# Mutating a minibinder against a Pseudomonas prophage protein

A single isoleucine on the target gathered side chains from both helices of the starting binder. It belonged to a largely helical site on a protein from the Pseudomonas prophage PssSM-01, and the binder was a 65-residue miniprotein. All structures and outcomes here came from computation, not experiment.

Target sequence: MNTAKPQHQDYRAAMQAAAFAYLERHQAEHLADEQSLFSRAVQHLHLALDVPKSLAENLVAKAYGELRSADCRMHLDISTSTGHTAVITDPASGLTFAVPVALIVRHLIANPARRTLRQVG

Starting binder: SSERLRRIYDEIFDSLYSQLSEILKKTKDPTQRSLIVGDYYAIFKILQGSFKKEGFDFDFDFDLN

Co-folded model of the target and the binder:
């Protein structure tokens, strides 16, 4: 039976899950400072879990993206979208927006409070 | 149709990946680069969910380094 996973894939999945757990546990402490939260998560994987730093950065980035995507309540309406124009629906309000694809990161992921703090400088 | 969904996916993915690549060329700090990649990874996860609802399931991965 060849159902065993490769050791490296299991290791990466486990460390990404550890990064996700760290980010989820500590996100409230750093709502206005995502860079600090990210850096602390990388330090946790690197120093406490012996993950090489560049791999830790990669895994934390993916875990952060998973955390942010789970918080997003907007959906893309594929049936009315094109490759250049995304039709986005906010199910809480029922409002629908047509935005250029180039701007969907801003509309789906950006948190103005979070983004404003990172961009003030 | 399935072909339409593939075309829409390819165009959106190519646009966003090109966008990410341009930003990373201008961003030197490793932490800032990784946060930006995280934002785009989140977008692709959301897109994956939206397309899956339409019966189109895709995988993606991209290397930060």
């Amino acid at each position: 039976m060849n159902t065993a996973k490769p050791q490296h894939q299991d290791y990466r999945a486990a460390m990404q899950a550890a990064a996700f757990a760290y980010l989820e546990r500590h996100q409230a402490e750093h709502l206005a400072d995502e860079q600090s939260l990210f850096s602390r998560a990388v330090q946790h994987l690197h120093l406490a879990l012996d993950v090489p730093k560049s791999l830790a950065e990669n895994l934390v980035a993916k875990a952060y993206g998973e955390l942010r995507s789970a918080d997003c309540r907007m959906h893309l309406d594929i049936s009315t979208s094109t490759g250049h124009t995304a039709v986005i629906t906010d199910p809480a309000s029922g409002l629908t927006f047509a935005v250029p694809v180039a701007l969907i990161v801003r509309h789906l992921i950006a948190n103005p409070a979070r983004r404003t703090l990172r961009q003030v400088g | 149709s399935s072909e339409r969904l593939r075309r829409i996916y390819d165009e959106i993915f190519d646009s966003l990946y090109s966008q990410l690549s341009e930003i990373l060329k201008k961003t030197k700090d490793p932490t800032q680069r990784s946060l930006i990649v995280g934002d785009y990874y989140a977008i692709f996860k959301i897109l994956q969910g939206s397309f899956k609802k339409e019966g189109f399931d895709f995988d993606f991965d991209f290397d930060l380094n």

That isoleucine was target Ile78. Each variant below was built on the best design so far and compared with it.

## 1. Positions 5 and 16

This variant had isoleucine in place of Leu5 and glutamine in place of Leu16, first-helix residues that touched target Ile78 and target Val101 and Ile104, respectively. It was predicted to match the starting design, which was retained. Ile5 kept its contact, while Gln16 traded packing for a hydrogen bond to the target's Val101 backbone, perhaps an even exchange.

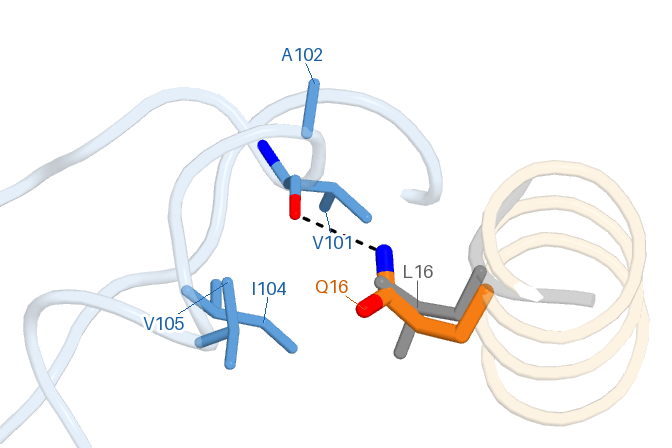
Glutamine in place of Leu16 near target Val101 and Ile104, with the old side chain gray, the new one orange and target residues blue. The close-ups each come from a single predicted structure, whose polar contacts are dashed; the text goes by what most predictions agree on, which may be fewer bonds.

## 2. Position 39

Asparagine went in place of Asp39, which lay on the second helix against target Ile109. The mutation rendered the binder less potent in prediction and was dropped. No reliable pose emerged, so any reason is tentative, but the negative charge may have suited nearby target Arg68.

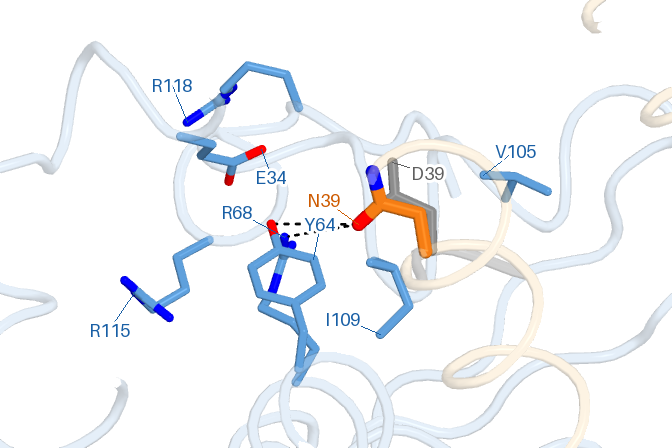
Asparagine in place of Asp39, near target Arg68 and Ile109.

## 3. Position 54

Tryptophan went in place of Glu54, a second-helix neighbor of target Ile78. This likely left complex formation unaffected, and glutamate stayed. The ring also reached target Ser79, but extra coverage there apparently offered little.

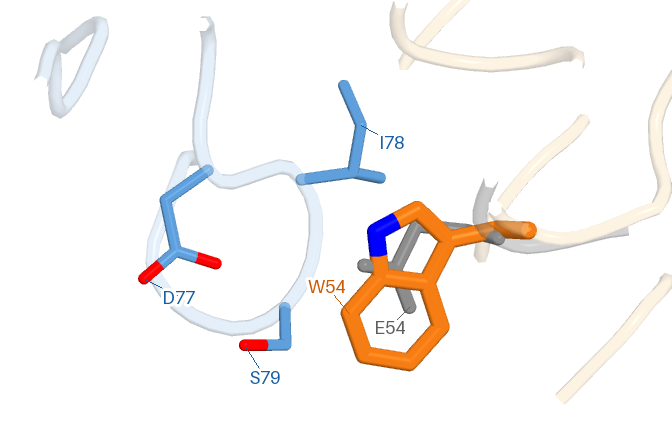
Tryptophan in place of Glu54, beside target Ile78 and Ser79.

## 4. Position 15

Arginine went in place of Ser15, which only grazed target Val101 from the first helix. The computed outcome was a more stable complex, and the mutation was kept. Arg15 lay against target His84 and Val101 and hydrogen-bonded to His84 and the Gly83 backbone. Its length probably brought hydrogen-bond donors to a loop that serine could not reach.

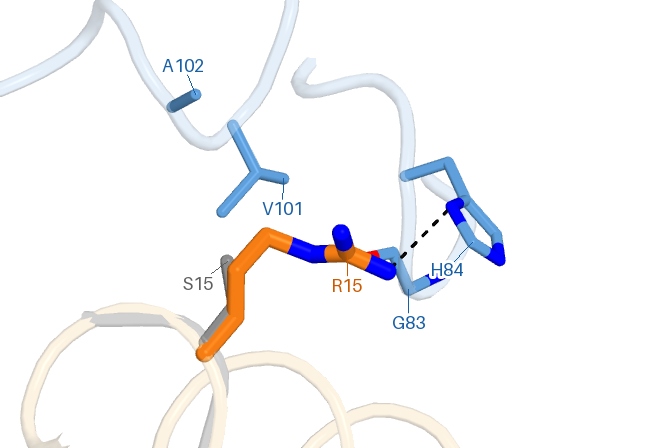
Arginine in place of Ser15, with target Gly83, His84 and Val101.

## 5. Position 12

Leucine went in place of Ile12, which rested on target Gly83 and Val101. The best design so far was predicted to remain much the better binder. Leu12 touched the same residues, but binder Ile8 lost target Thr82 and binder Ala42 lost target Arg68. Isoleucine's branch near the backbone may have seated the helix, though the contacts hardly explain so large a drop.

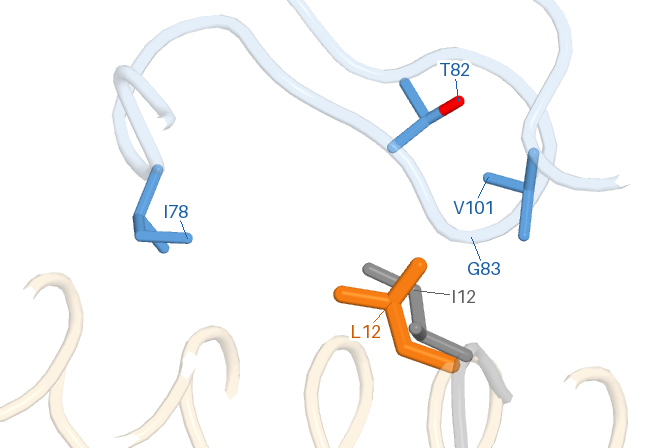
Leucine in place of Ile12, near target Gly83 and Val101.

## 6. Positions 4 and 35

Tyrosine went in place of Arg4, which hydrogen-bonded to the target backbone at Ser79 and Ser81, and isoleucine in place of Leu35, which touched target Gln35, Phe38 and Tyr64. Modelled binding was neither more nor less potent, and neither was kept. Tyr4 lost those bonds, and Ile35 exchanged target Tyr64 for Glu34. A new bond from binder Ser34 to the target's Glu57 backbone may have compensated.

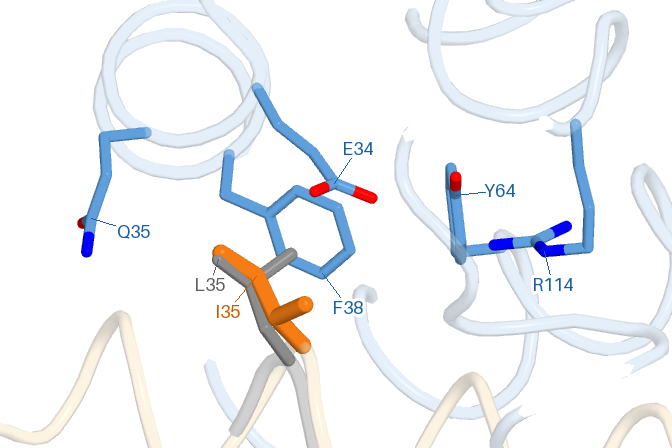
Isoleucine in place of Leu35, near target Glu34, Phe38 and Tyr64.

## 7. Positions 12, 54 and 62

This variant had alanine in place of Ile12, methionine in place of Glu54 and asparagine in place of loop residue Phe62. The originals touched target Gly83 and Val101, Ile78 and, faintly, Lys62. The set likely disfavored complex formation strongly and was discarded. Without a trustworthy pose the cause was uncertain, though variant 5 made position 12 a suspect.

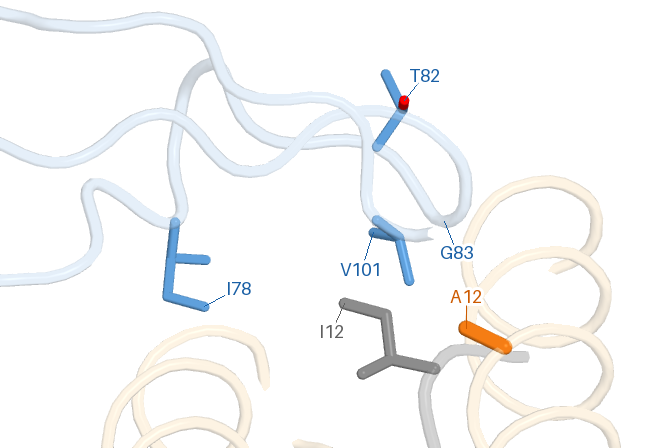
Alanine in place of Ile12, near target Gly83 and Val101.

## 8. Positions 35 and 45

Phenylalanine went in place of both Leu35, beside target Gln35, Phe38 and Tyr64, and Lys45, which brushed target Ser69. The predicted outcome was a stabilized complex, and both were carried forward. Phe35 added target Glu34 to leucine's contacts, Phe45 covered target Lys62, Gly65 and Glu66, and binder Tyr41 gained a hydrogen bond to target Asn58. Either ring could have helped by burying more surface.

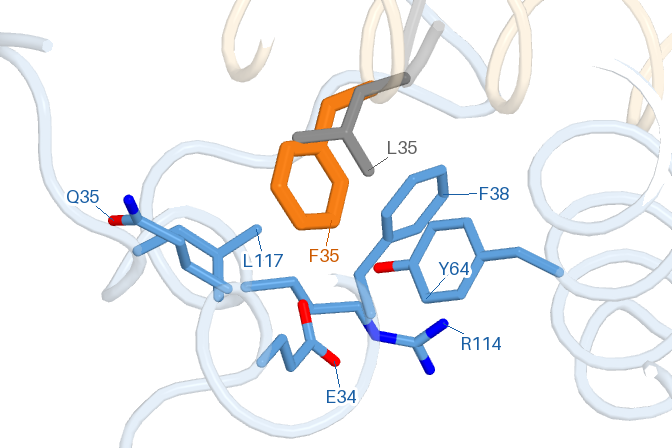
Phenylalanine in place of Leu35, near target Glu34, Gln35, Phe38 and Tyr64.

## 9. Positions 30, 31 and 38

The second helix received serine in place of Pro30, glutamine in place of Thr31 and alanine in place of Gly38. Proline had no lasting contact, threonine touched target Gln35, and glycine skimmed target Ala61, Tyr64 and Gly65. The variant was predicted to outperform the best design so far and replaced it.

Ser30 grazed target Glu57, Gln31 hydrogen-bonded to target Ser39 and the Gln35 backbone, and Ala38 settled against target Ala61 and Tyr64. Longer polar reach and a gap-filling, helix-favoring alanine were both plausible contributors.

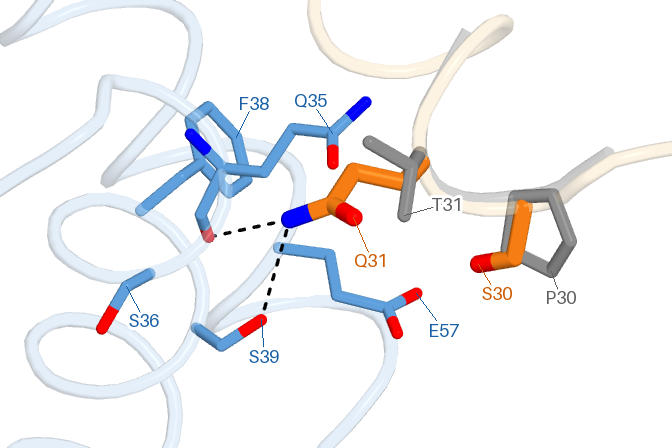
Glutamine in place of Thr31 and serine in place of Pro30, with target Gln35, Ser39 and Glu57.

## 10. Positions 19 and 60

Arginine went in place of Gln19, which hydrogen-bonded to the target's Ala102 backbone, and proline in place of Phe60, which held target Lys62 through packing and a backbone hydrogen bond. The pair rendered the binder far less potent in prediction and was rejected. Both bonds vanished, leaving Arg19 against target Val105 and Pro60 against Lys62. Proline cannot donate a backbone hydrogen bond, but either mutation could have been responsible.

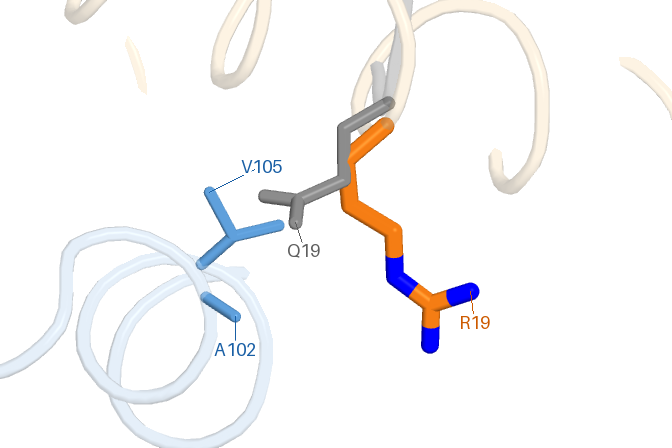
Arginine in place of Gln19, near target Ala102 and Val105.

## 11. Positions 15 and 39

Glutamate went in place of both Arg15, bonded to target Gly83 and His84, and Asp39, which by now formed a salt bridge with target Arg68. This likely disfavored complex formation, and neither stayed. Glu15 touched target Val101 and Ala102 without the loop bonds, and Glu39 lost the bridge despite keeping its charge. Geometry therefore seemed to matter alongside charge, although the two effects could not be separated.

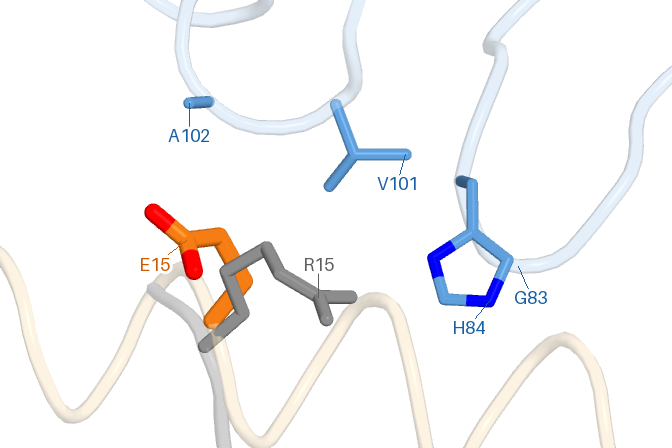
Glutamate in place of Arg15, with target Gly83, His84, Val101 and Ala102.

## 12. Positions 38 and 43

Glycine went in place of Ala38, against target Ala61 and Tyr64, and valine in place of Ile43, against target Ile104, Val105, Leu108 and Ile109. The computed outcome was a destabilized complex, so both were dropped. Gly38 made only glancing contact, and Val43 no longer reached target Leu108. Each removed a carbon, probably loosening the hydrophobic fit.

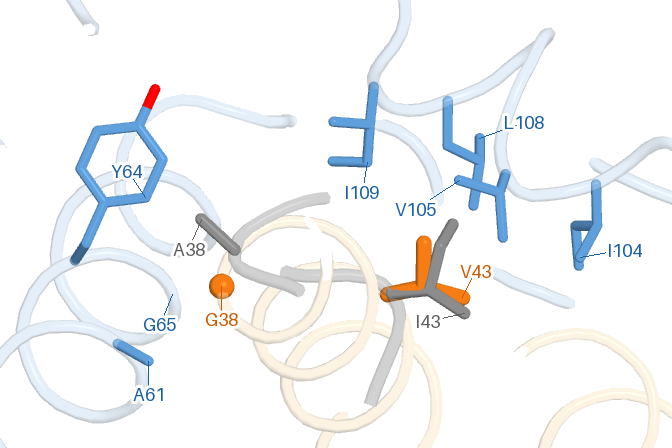
Valine in place of Ile43 and glycine in place of Ala38, with target Ala61, Tyr64, Leu108 and Ile109.

## 13. Positions 8 and 53

Phenylalanine went in place of Ile8, loosely touching target Ile78 and Ser81 through Gly83, and arginine in place of Lys53, which brushed target His75. The best design so far was predicted to be matched, and it stayed. Phe8 firmed up those contacts and added target Leu76, while Arg53 leaned on His75. Binder Glu11 and Ile12 lost target Gly83, however, perhaps cancelling the gains.

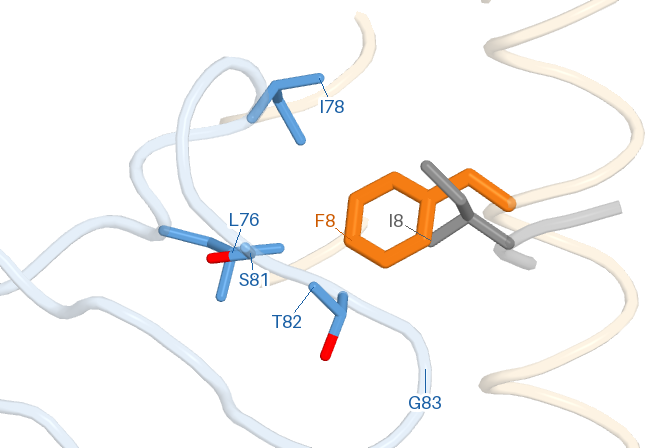
Phenylalanine in place of Ile8, with target Leu76, Ile78 and Thr82.

## 14. Position 5

Phenylalanine went in place of Leu5, next to target Ile78. Predicted potency neither rose nor fell, and leucine remained. The ring found no additional partner, suggesting that this position asked little of its side chain.

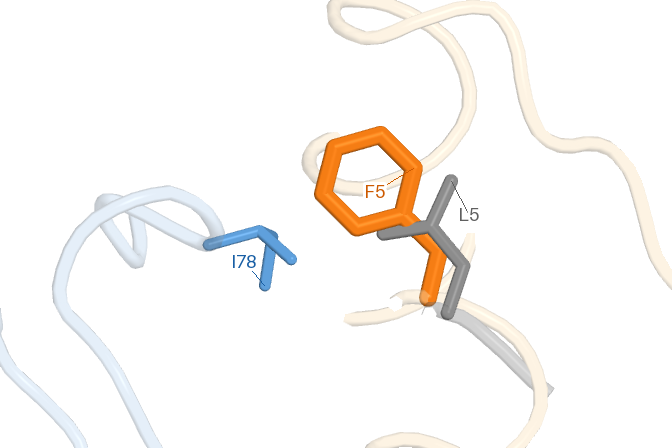
Phenylalanine in place of Leu5, beside target Ile78.

## 15. Positions 5, 38 and 50

Asparagine went in place of Leu5, beside target Ile78, and isoleucine in place of Ala38, against target Ala61 and Tyr64. Another asparagine went in place of Ser50, which touched target Leu76 and Ile78 and bonded to the Leu76 backbone. Together they likely left complex formation unaffected and were not adopted. Asn5 kept its contact, Ile38 added target Phe38, and Asn50 had no stable partner, so gains and losses may have balanced.

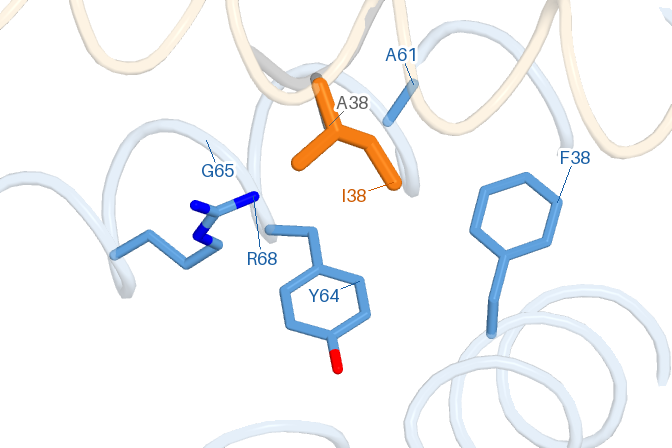
Isoleucine in place of Ala38, with target Phe38, Ala61 and Tyr64.

## 16. Positions 49 and 50

Arginine went in place of Gly49, which had no persistent contact, and aspartate in place of Ser50, at target Leu76 and Ile78. The modelled outcome was a more stable complex, and both were kept. Arg49 hydrogen-bonded to the target's Met74 backbone, while Asp50 preserved serine's interactions and added target His75. The pair probably gripped this loop's exposed backbone better, though neither was tested alone.

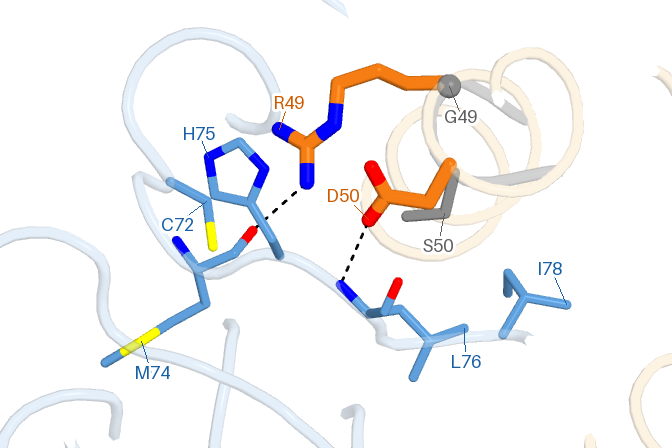
Aspartate in place of Ser50 and arginine in place of Gly49, along target Met74, His75 and Leu76.

## 17. Position 45

Methionine went in place of Phe45, which covered target Lys62, Gly65 and Glu66. The best design so far was predicted to stay far ahead as a binder. Met45 lost target Gly65, and binder loop residues Phe60 and Phe62 lost their holds on target Lys62 and Asn58. A flat ring probably fitted over the glycine, and supported the loop, better than a flexible chain.

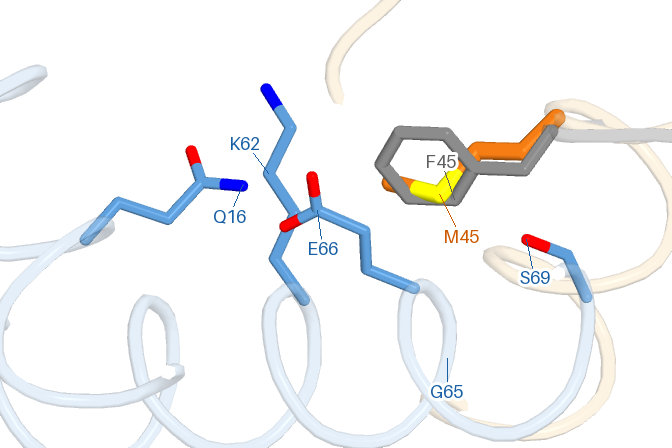
Methionine in place of Phe45, with target Lys62, Gly65 and Glu66.

## 18. Positions 54 and 60

Leucine went in place of Glu54, beside target Ile78, and tyrosine in place of Phe60, at target Lys62. They rendered the binder less potent in prediction and were discarded. Leu54 kept its contact, but Tyr60 disengaged and the loop's bonds shifted, with the salt bridge to target Arg12 passing from binder Asp61 to Asp63. Since position 54 had tolerated tryptophan, tyrosine was the likelier cause.

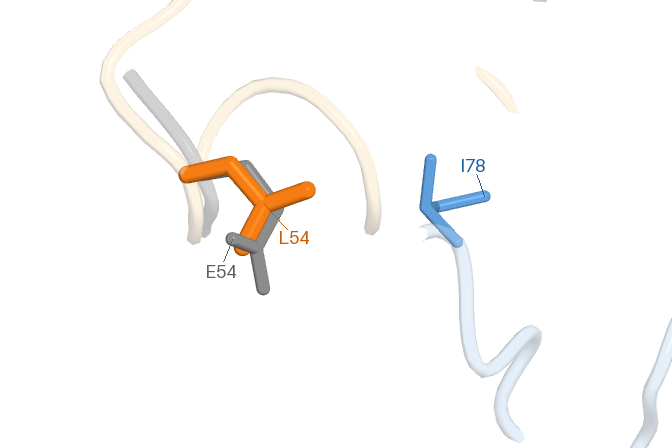
Leucine in place of Glu54, beside target Ile78.

## The resulting design

Variant 16 was the best overall, carrying Arg15, Ser30, Gln31, Phe35, Ala38, Phe45, Arg49 and Asp50. It was predicted to bind far better than the starting design, with a confidently modelled interface.

Final binder: SSERLRRIYDEIFDRLYSQLSEILKKTKDSQQRSFIVADYYAIFFILQRDFKKEGFDFDFDFDLN

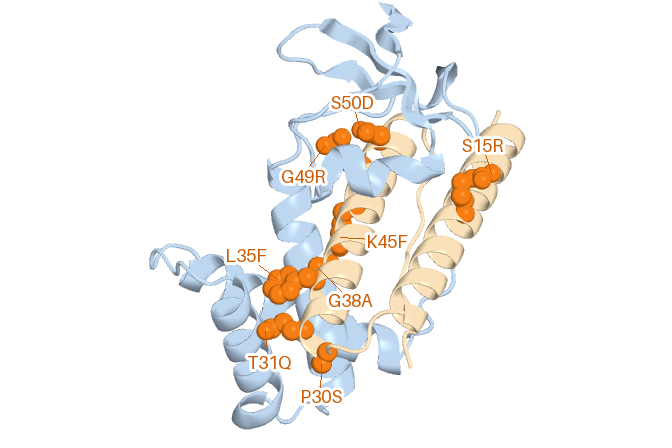
The final complex, with the target pale blue, the binder pale orange and the side chains changed from the start as orange spheres.

## What this target wants

The predictions favored closely fitted hydrophobic side chains, most clearly isoleucine at binder position 12, against target Gly83 and Val101, and phenylalanine at 45, over target Gly65. Combined mutations also supported Phe35 beside target Phe38 and Tyr64, something larger than glycine at 38, and Ile43 reaching target Leu108.

Among polar residues, they favored arginine at 15 for the target's Gly83 and His84, and aspartate at 39 near target Arg68. Gln19, Gln31, Arg49 and Asp50 all bonded to target backbone, though their individual worth was not isolated.

Extra bulk at binder positions 5 and 54, around target Ile78, brought no predicted gain. The predictions argued against leucine at 12, asparagine at 39 and methionine at 45 and, less directly, against replacing Phe60 or shrinking side chains at 38 and 43.